A leucine on a helix, with glycines close by, lies at the heart of this site on the anti-sigma F factor antagonist from Syntrophomonadaceae. The binder is a 70-residue minibinder. Every structure here is computed, and every gain, loss or tie is an estimate rather than a measurement.

Target sequence: MRLDMRVIKDTLMVKIDGDVDMLVAEQLRQEIDRVIRVKNIKNLILDMEGVTFMDSAGLGVVLGRYKKIAATGGNMYIVRAKPVVKNILELSGVNKLVTVCATEKEIINL

Starting binder: SEEVDMIAEAEGKAYVFEVEAKNKSVKELEKELVDKFKEFVKENGLKLDKKYPFTLLLPNGKLVKGTVEN

The predicted pose of the binder on its target:
């Protein structure tokens, strides 16, 4: 799994390349949480163009970041999710908590 | 250190609940999470006589779907 991170003001964009599953869940969690704390991030965007598989461990990381961001009044988004990822987000109900957009251009006030 | 999340739906909205997974069966985890959801329903003036769909996110990578009901 490879991560590319960019910070613009209080928004963190994380581009994920690879599967988001139980093998990488803890690493993904720790790397995102470190940047959120160090950079005082309020908004989180996960770019999932490079993600072709996600299981419940991966969904748990997404939910954990959602809870952390929501607790400070911030917003969380998933962009560029492929159909298989959109399906798991819908099946789990995560898409009703985390806003799913085609691209970050659809996110108001970034 | 390990947590199990439940996503439950009520009145068109989704809510998330969590419990510690250590030394608990799936049945025990479900019961604890369902009990948390029932308390939330009562505190927010929702009716418990409705059926509420939920999804558990298990540590083994699997999803378990169910319904909270009387």
């Amino acid at each position: 799994m490879r991560l590319d991170m960019r910070v613009i003001k209080d928004t963190l964009m994380v581009k994920i390349d690879g599967d988001v599953d139980m093998l990488v869940a803890e690493q993904l969690r720790q790397e995102i949480d470190r940047v959120i704390r160090v950079k005082n991030i309020k908004n989180l965007i996960l770019d999932m163009e490079g993600v072709t598989f996600m299981d419940s461990a991966g969904l748990g990381v997404v939910l954990g970041r959602y809870k952390k961001i929501a607790a400070t009044g911030g917003n969380m988004y998933i962009v560029r999710a492929k159909p298989v990822v959109k399906n798991i987000l819908e099946l789990s109900g995560v898409n009703k908590l985390v806003t799913v957009c085609a691209t970050e251009k659809e996110i108001i006030n970034l | 250190s390990e947590e199990v999340d439940m996503i439950a739906e009520a009145e068109g909205k989704a809510y998330v609940f969590e419990v510690e997974a250590k030394n608990k069966s799936v049945k025990e985890l479900e019961k604890e999470l369902v009990d948390k959801f029932k308390e939330f329903v009562k505190e927010n003036g929702l009716k418990l006589d409705k059926k509420y769909p939920f999804t558990l996110l298990l540590p083994n990578g699997k999803l378990v779907k169910g319904t909270v009901e009387n």

That leucine is target L63. The binder, which has its own L63, faces it with a sheet of four strands. Swaps always refer to the binder, and each mutant is built on and compared with the best design so far.

## Mutant 1

Problem: What does A14W+L57Y+L63S do?

Solution: It is predicted to weaken binding greatly, and no reliable pose emerges. Binder A14 lay against target K96 and L97, L57 against target L59 and L63, and binder L63 against target S56 and L91. Crowding or added polarity could be responsible.

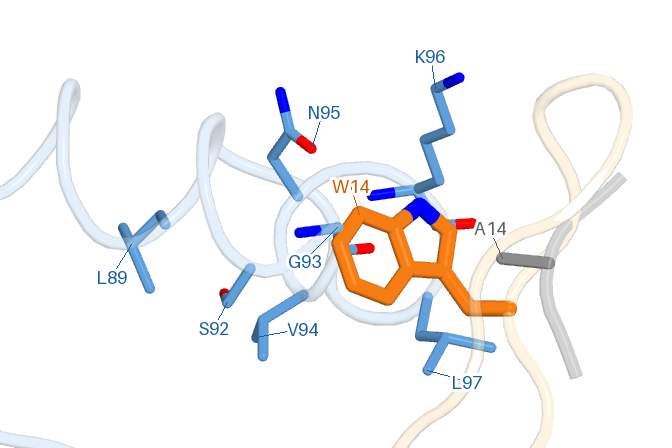
A14W, laid onto the earlier pose near target K96 and L97, with the old side chain gray, the new one orange and target residues blue. Each close-up shows one of several predicted models, with close polar atoms joined by dashes; the text counts only contacts that most of the models share.

## Mutant 2

Problem: How does D5Y+E11D+A14P fare?

Solution: It is superior by the score and is carried forward. On strand 1, D5 touched target L63 and formed a salt bridge with K67; Y5 covers target G60, L63 and G64. Glycines leave room for a flat ring, which may explain the gain, though no swap is isolated. P14 keeps alanine's contacts, and D11 has no steady partner.

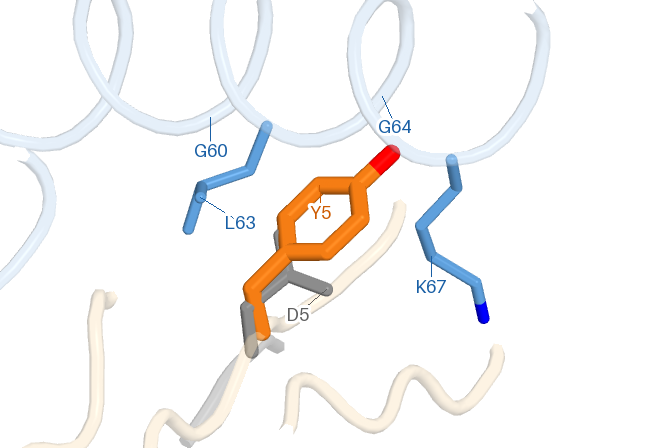
D5Y with target G60, L63, G64 and K67.

## Mutant 3

Problem: What follows from L57F alone?

Solution: Affinity is expected to be greatly enhanced, and the swap is kept. On strand 3, leucine reached target S56, L59 and L63; phenylalanine adds S92 and V94. The larger ring probably fills this mostly nonpolar hollow better.

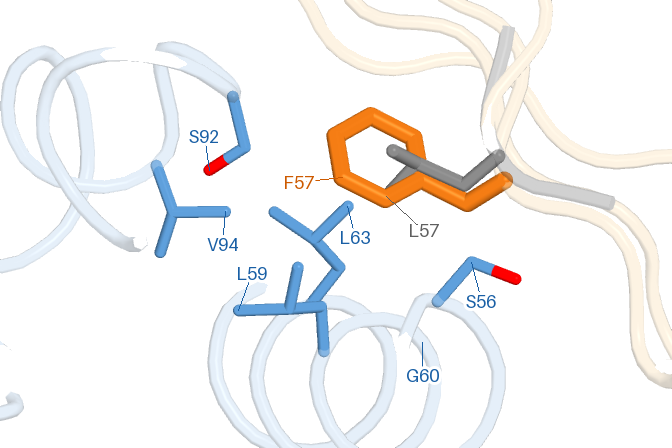
L57F among target S56, L59, L63, S92 and V94.

## Mutant 4

Problem: Does Y5A+F57L+L63A help or hurt?

Solution: It is far less likely to bind, by the model, which cannot place it with confidence. Both rings that met target L63 are gone and binder L63 is shortened, presumably leaving too little buried surface.

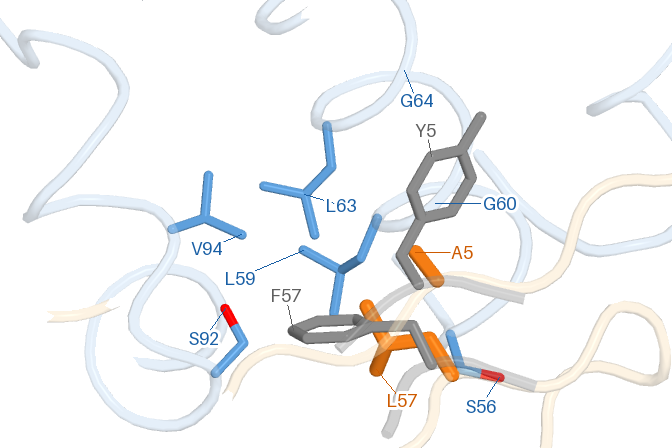
F57L and Y5A near target L59, G60, L63 and V94.

## Mutant 5

Problem: What about I7H+N60D+L63T?

Solution: It is far inferior by the score, with no dependable pose. Binder I7 sat among target L63, V94 and L97, nonpolar neighbors that may suit histidine poorly. The other swaps add a charge near target M22 and shorten the contact with S56, so the cause is uncertain.

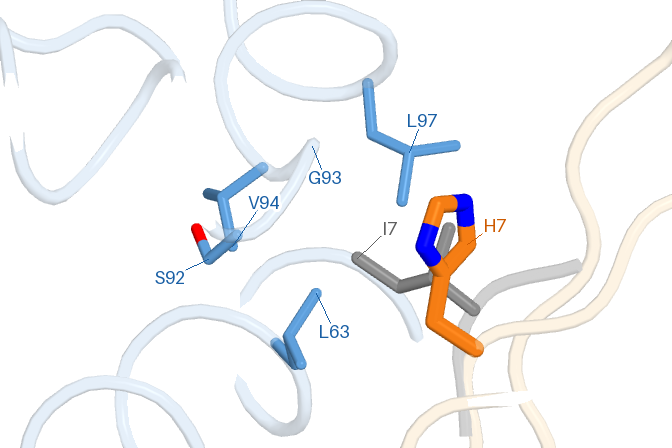
I7H near target L63, V94 and L97.

## Mutant 6

Problem: How does S1Y+Y5N+F57W compare?

Solution: Binding is predicted to weaken sharply, and the pose is unresolved. Asparagine removes the ring over target G60 and G64, while tryptophan may overfill the hollow by L59 and V94. Binder S1 only grazed target E26 and R29.

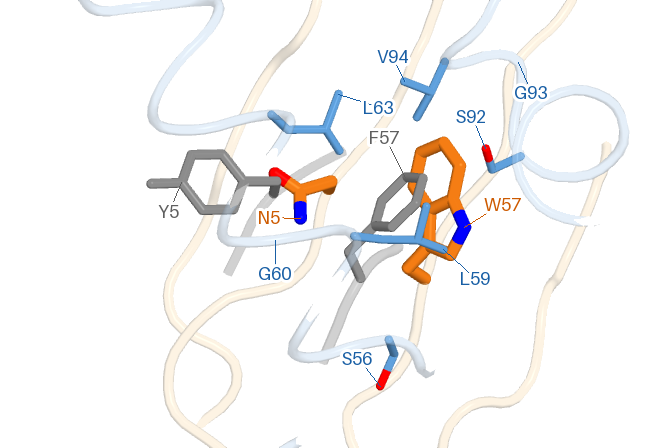
F57W and Y5N near target L59, G60, L63 and V94.

## Mutant 7

Problem: What does Y5W+P14I+L63V change?

Solution: A large reduction in affinity is expected. The swaps alter side chains that met target G60, L97 and S56, respectively, but without a trustworthy pose their effects cannot be traced.

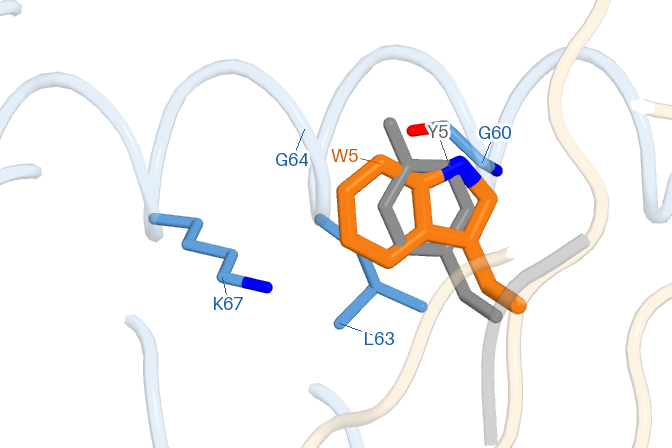
Y5W beside target G60, L63, G64 and K67.

## Mutant 8

Problem: What is the effect of K27E?

Solution: Predicted binding is essentially unchanged, and the swap is not kept. This position on the binder's helix has no steady target contact with either charge.

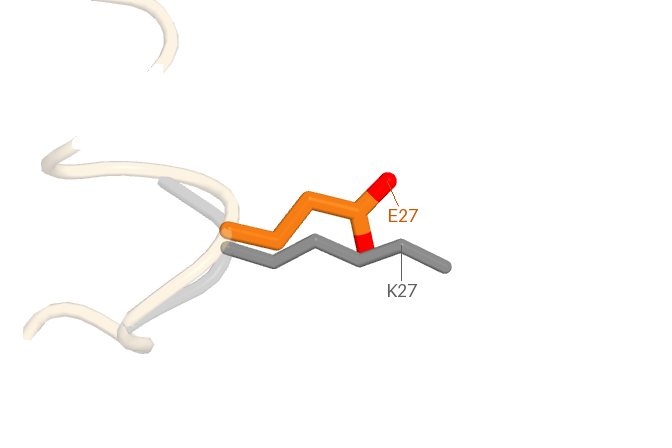
K27E, with no target residue near enough to draw.

## Mutant 9

Problem: Where does E18K+F57D+N60F land?

Solution: By the model, it is much less likely to bind and has no settled pose. Binder E18 paired with target K67, which lysine would probably repel, and burying aspartate beside target L59 and V94 should be costly. F60 adds bulk near target M22.

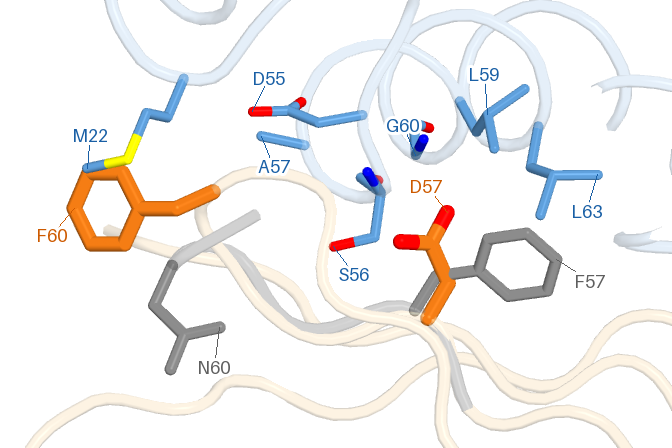
F57D and N60F, laid onto the earlier pose near target M22, S56, L59 and L63.

## Mutant 10

Problem: How does S25T+D35K+T67I perform?

Solution: It is predicted to strengthen binding and becomes the best design so far. These loop, helix and strand positions make no steady target contact before or after, so contacts do not explain the gain.

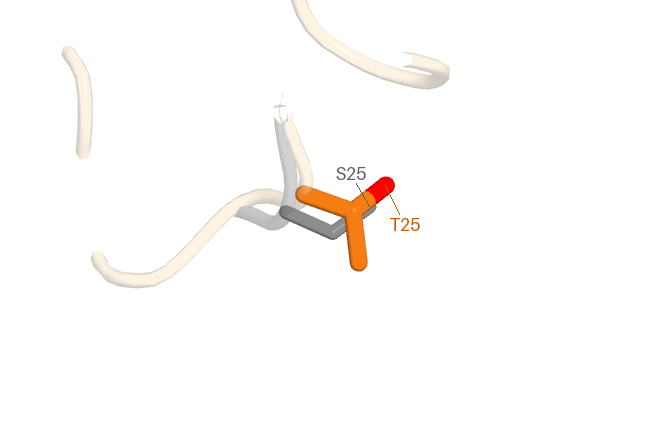
S25T, with no target residue close enough to show.

## Mutant 11

Problem: What comes of P14L+L58F+L63F?

Solution: The mutant is much inferior by the score. Binder L14 still meets target K96 and L97, and F58 keeps the backbone hydrogen bond to S56. However, F63 only brushes target S56, and binder E9 loses its salt bridge to K96. The bulkier residues may shift the sheet.

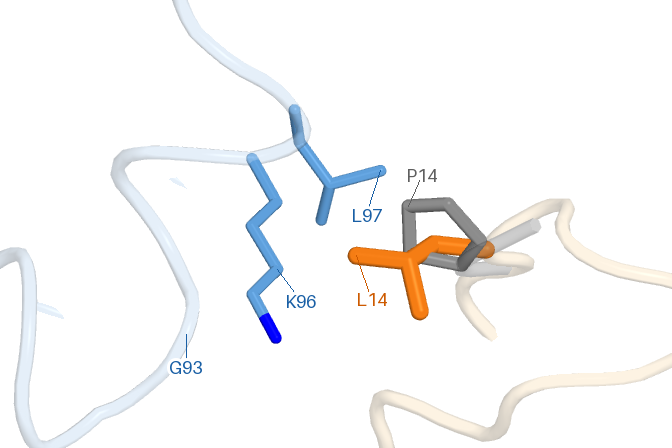
P14L beside target G93, K96 and L97.

## Mutant 12

Problem: What does Y5N do by itself?

Solution: It is expected to reduce affinity greatly. Asparagine touches target L63 and hydrogen-bonds to the backbone of G60, but gives up tyrosine's broad coverage from G60 to K67. That bond, even with a new salt bridge from binder E3 to target R65, apparently cannot replace the ring.

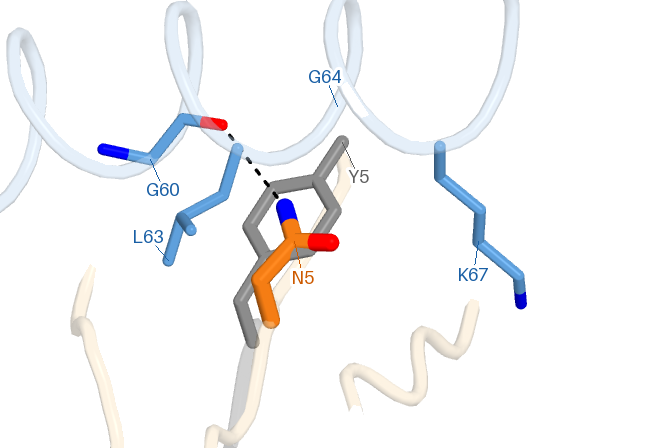
Y5N with target G60, L63, G64 and K67.

## Mutant 13

Problem: Is E9W+F57Q+N60F a gain or a loss?

Solution: It is predicted to weaken binding severely, leaving the pose uncertain. W9 cannot form glutamate's salt bridge to target K96, Q57 brings an amide to the nonpolar hollow, and F60 enlarges the loop near target M22. Any of these could contribute.

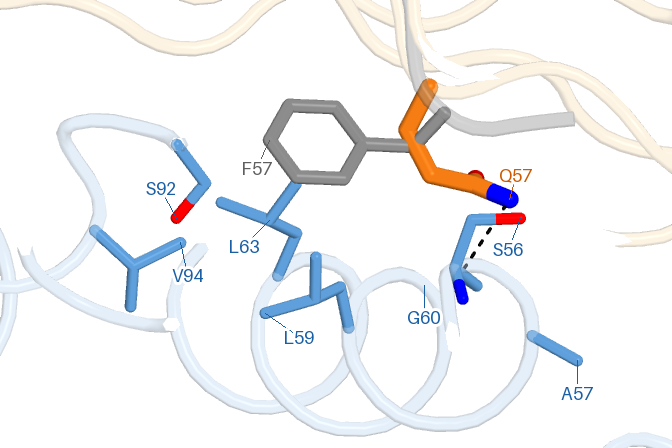
F57Q near target L59, L63, S92 and V94.

## Mutant 14

Problem: How does N23G+V41A+L46K turn out?

Solution: The model finds it far less likely to bind. None of these positions steadily touches the target, so contacts offer no explanation. Replacing valine and leucine might loosen the binder's own fold.

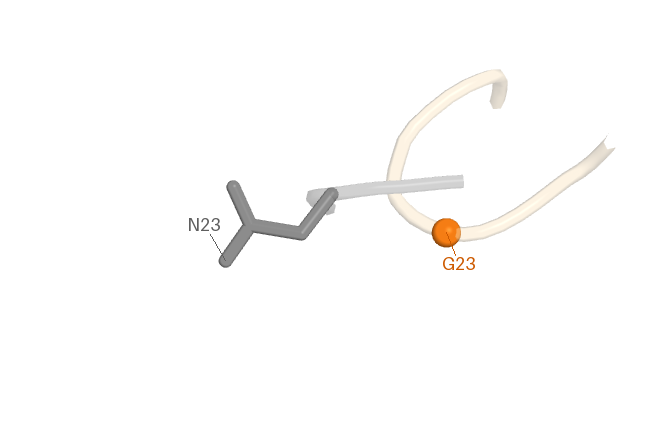
N23G, with no target residue within drawing range.

## Mutant 15

Problem: What happens with Y5W+Y15F+N60Y?

Solution: By the score, it is far inferior. W5 keeps tyrosine's partners and adds a hydrogen bond to the backbone of target G60. F15 loses a faint contact with target L97, and Y60, like asparagine, only skims M22. Binder G61 loses its backbone-to-backbone bond with target S56, suggesting a poorer overall fit.

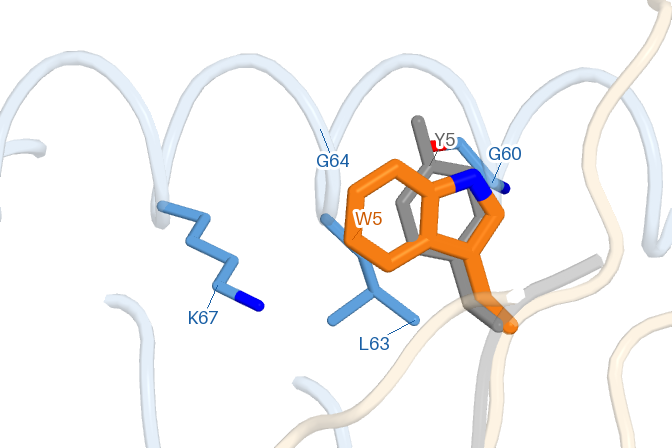
Y5W against target G60, L63, G64 and K67.

## Mutant 16

Problem: What does V4A+L48I+D49K bring?

Solution: It is expected to enhance affinity, and all three swaps are carried forward. Position 4 on strand 1 and the two loop positions lack steady target contacts in both designs, leaving the gain unexplained.

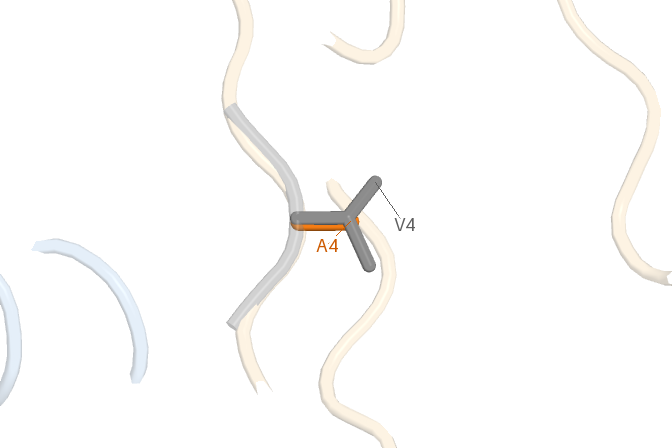
V4A, with no target residue near enough to appear.

## Mutant 17

Problem: How does L58M+P59F+G61E rank?

Solution: Predicted binding weakens considerably. M58 keeps its backbone bond to target S56, and F59 rests on target A57, which proline hardly reached. E61 still bonds to S56, but no longer backbone to backbone. Glycine may permit a turn that glutamate strains, though the swaps are not separated.

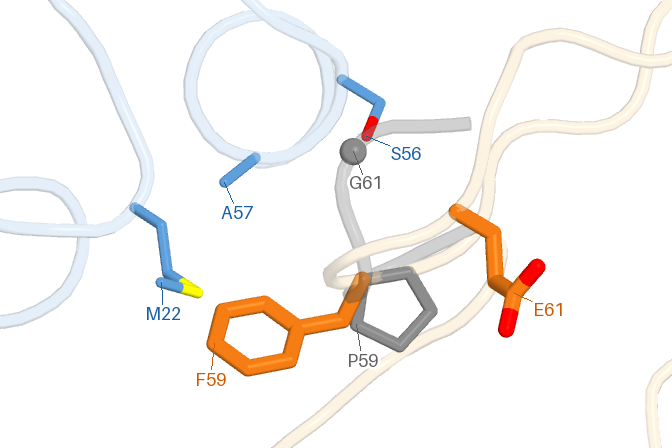
G61E and P59F near target M22, S56 and A57, with the old binder laid onto the new pose.

## Mutant 18

Problem: What results from S1Y+E18P+K65L?

Solution: It is much less likely to bind, by the model. Position 1 loses its backbone hydrogen bond to target E26, and L65 loses lysine's bond to the backbone of target L91. P18 still touches target K67, but is uncharged and may distort strand 2.

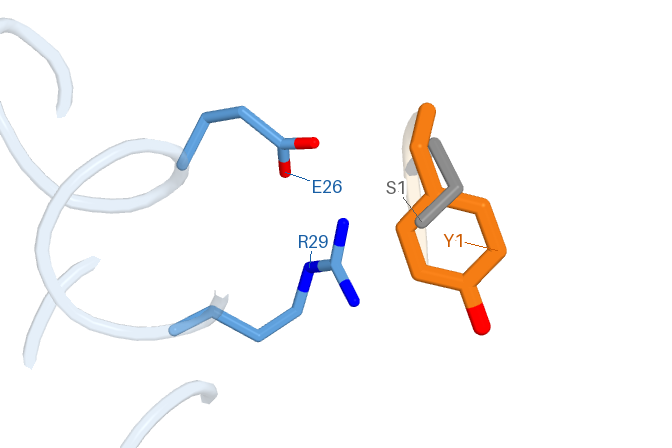
S1Y near target E26 and R29.

## What the target wants

The best design overall is mutant 16, far superior to the start by the score, with a confidently modelled interface. It carries V4A+D5Y+E11D+A14P+S25T+D35K+L48I+D49K+L57F+T67I.

Final binder: SEEAYMIAEADGKPYVFEVEAKNKTVKELEKELVKKFKEFVKENGLKIKKKYPFTLFLPNGKLVKGIVEN

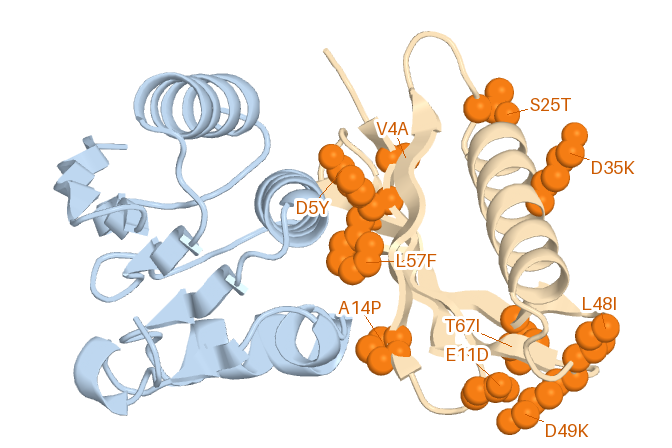
The final complex, with the target pale blue, the binder pale orange and side chains that differ from the start as orange spheres.

The predictions favor two aromatic rings around target L63: phenylalanine at binder position 57, reaching target L59, S92 and V94, and tyrosine at position 5, covering target G60 and G64. Single swaps support both. Nonpolar binder I7, P14 and V16 extend this surface to target L97.

Around the rim, the favored design keeps binder E9 and E18 by target K96 and K67, binder K65 bonded to target L91, and the backbones of binder L58, G61 and K62 bonded to target S56. Binder L63 also appears worth keeping, although its replacements, all in poorer mutants, never come alone.

The predictions argue against small or charged side chains in place of either ring, and offer no support for enlarging them to tryptophan or adding bulk to the binder's 59–61 turn. Swaps away from the interface can also move predicted binding in either direction.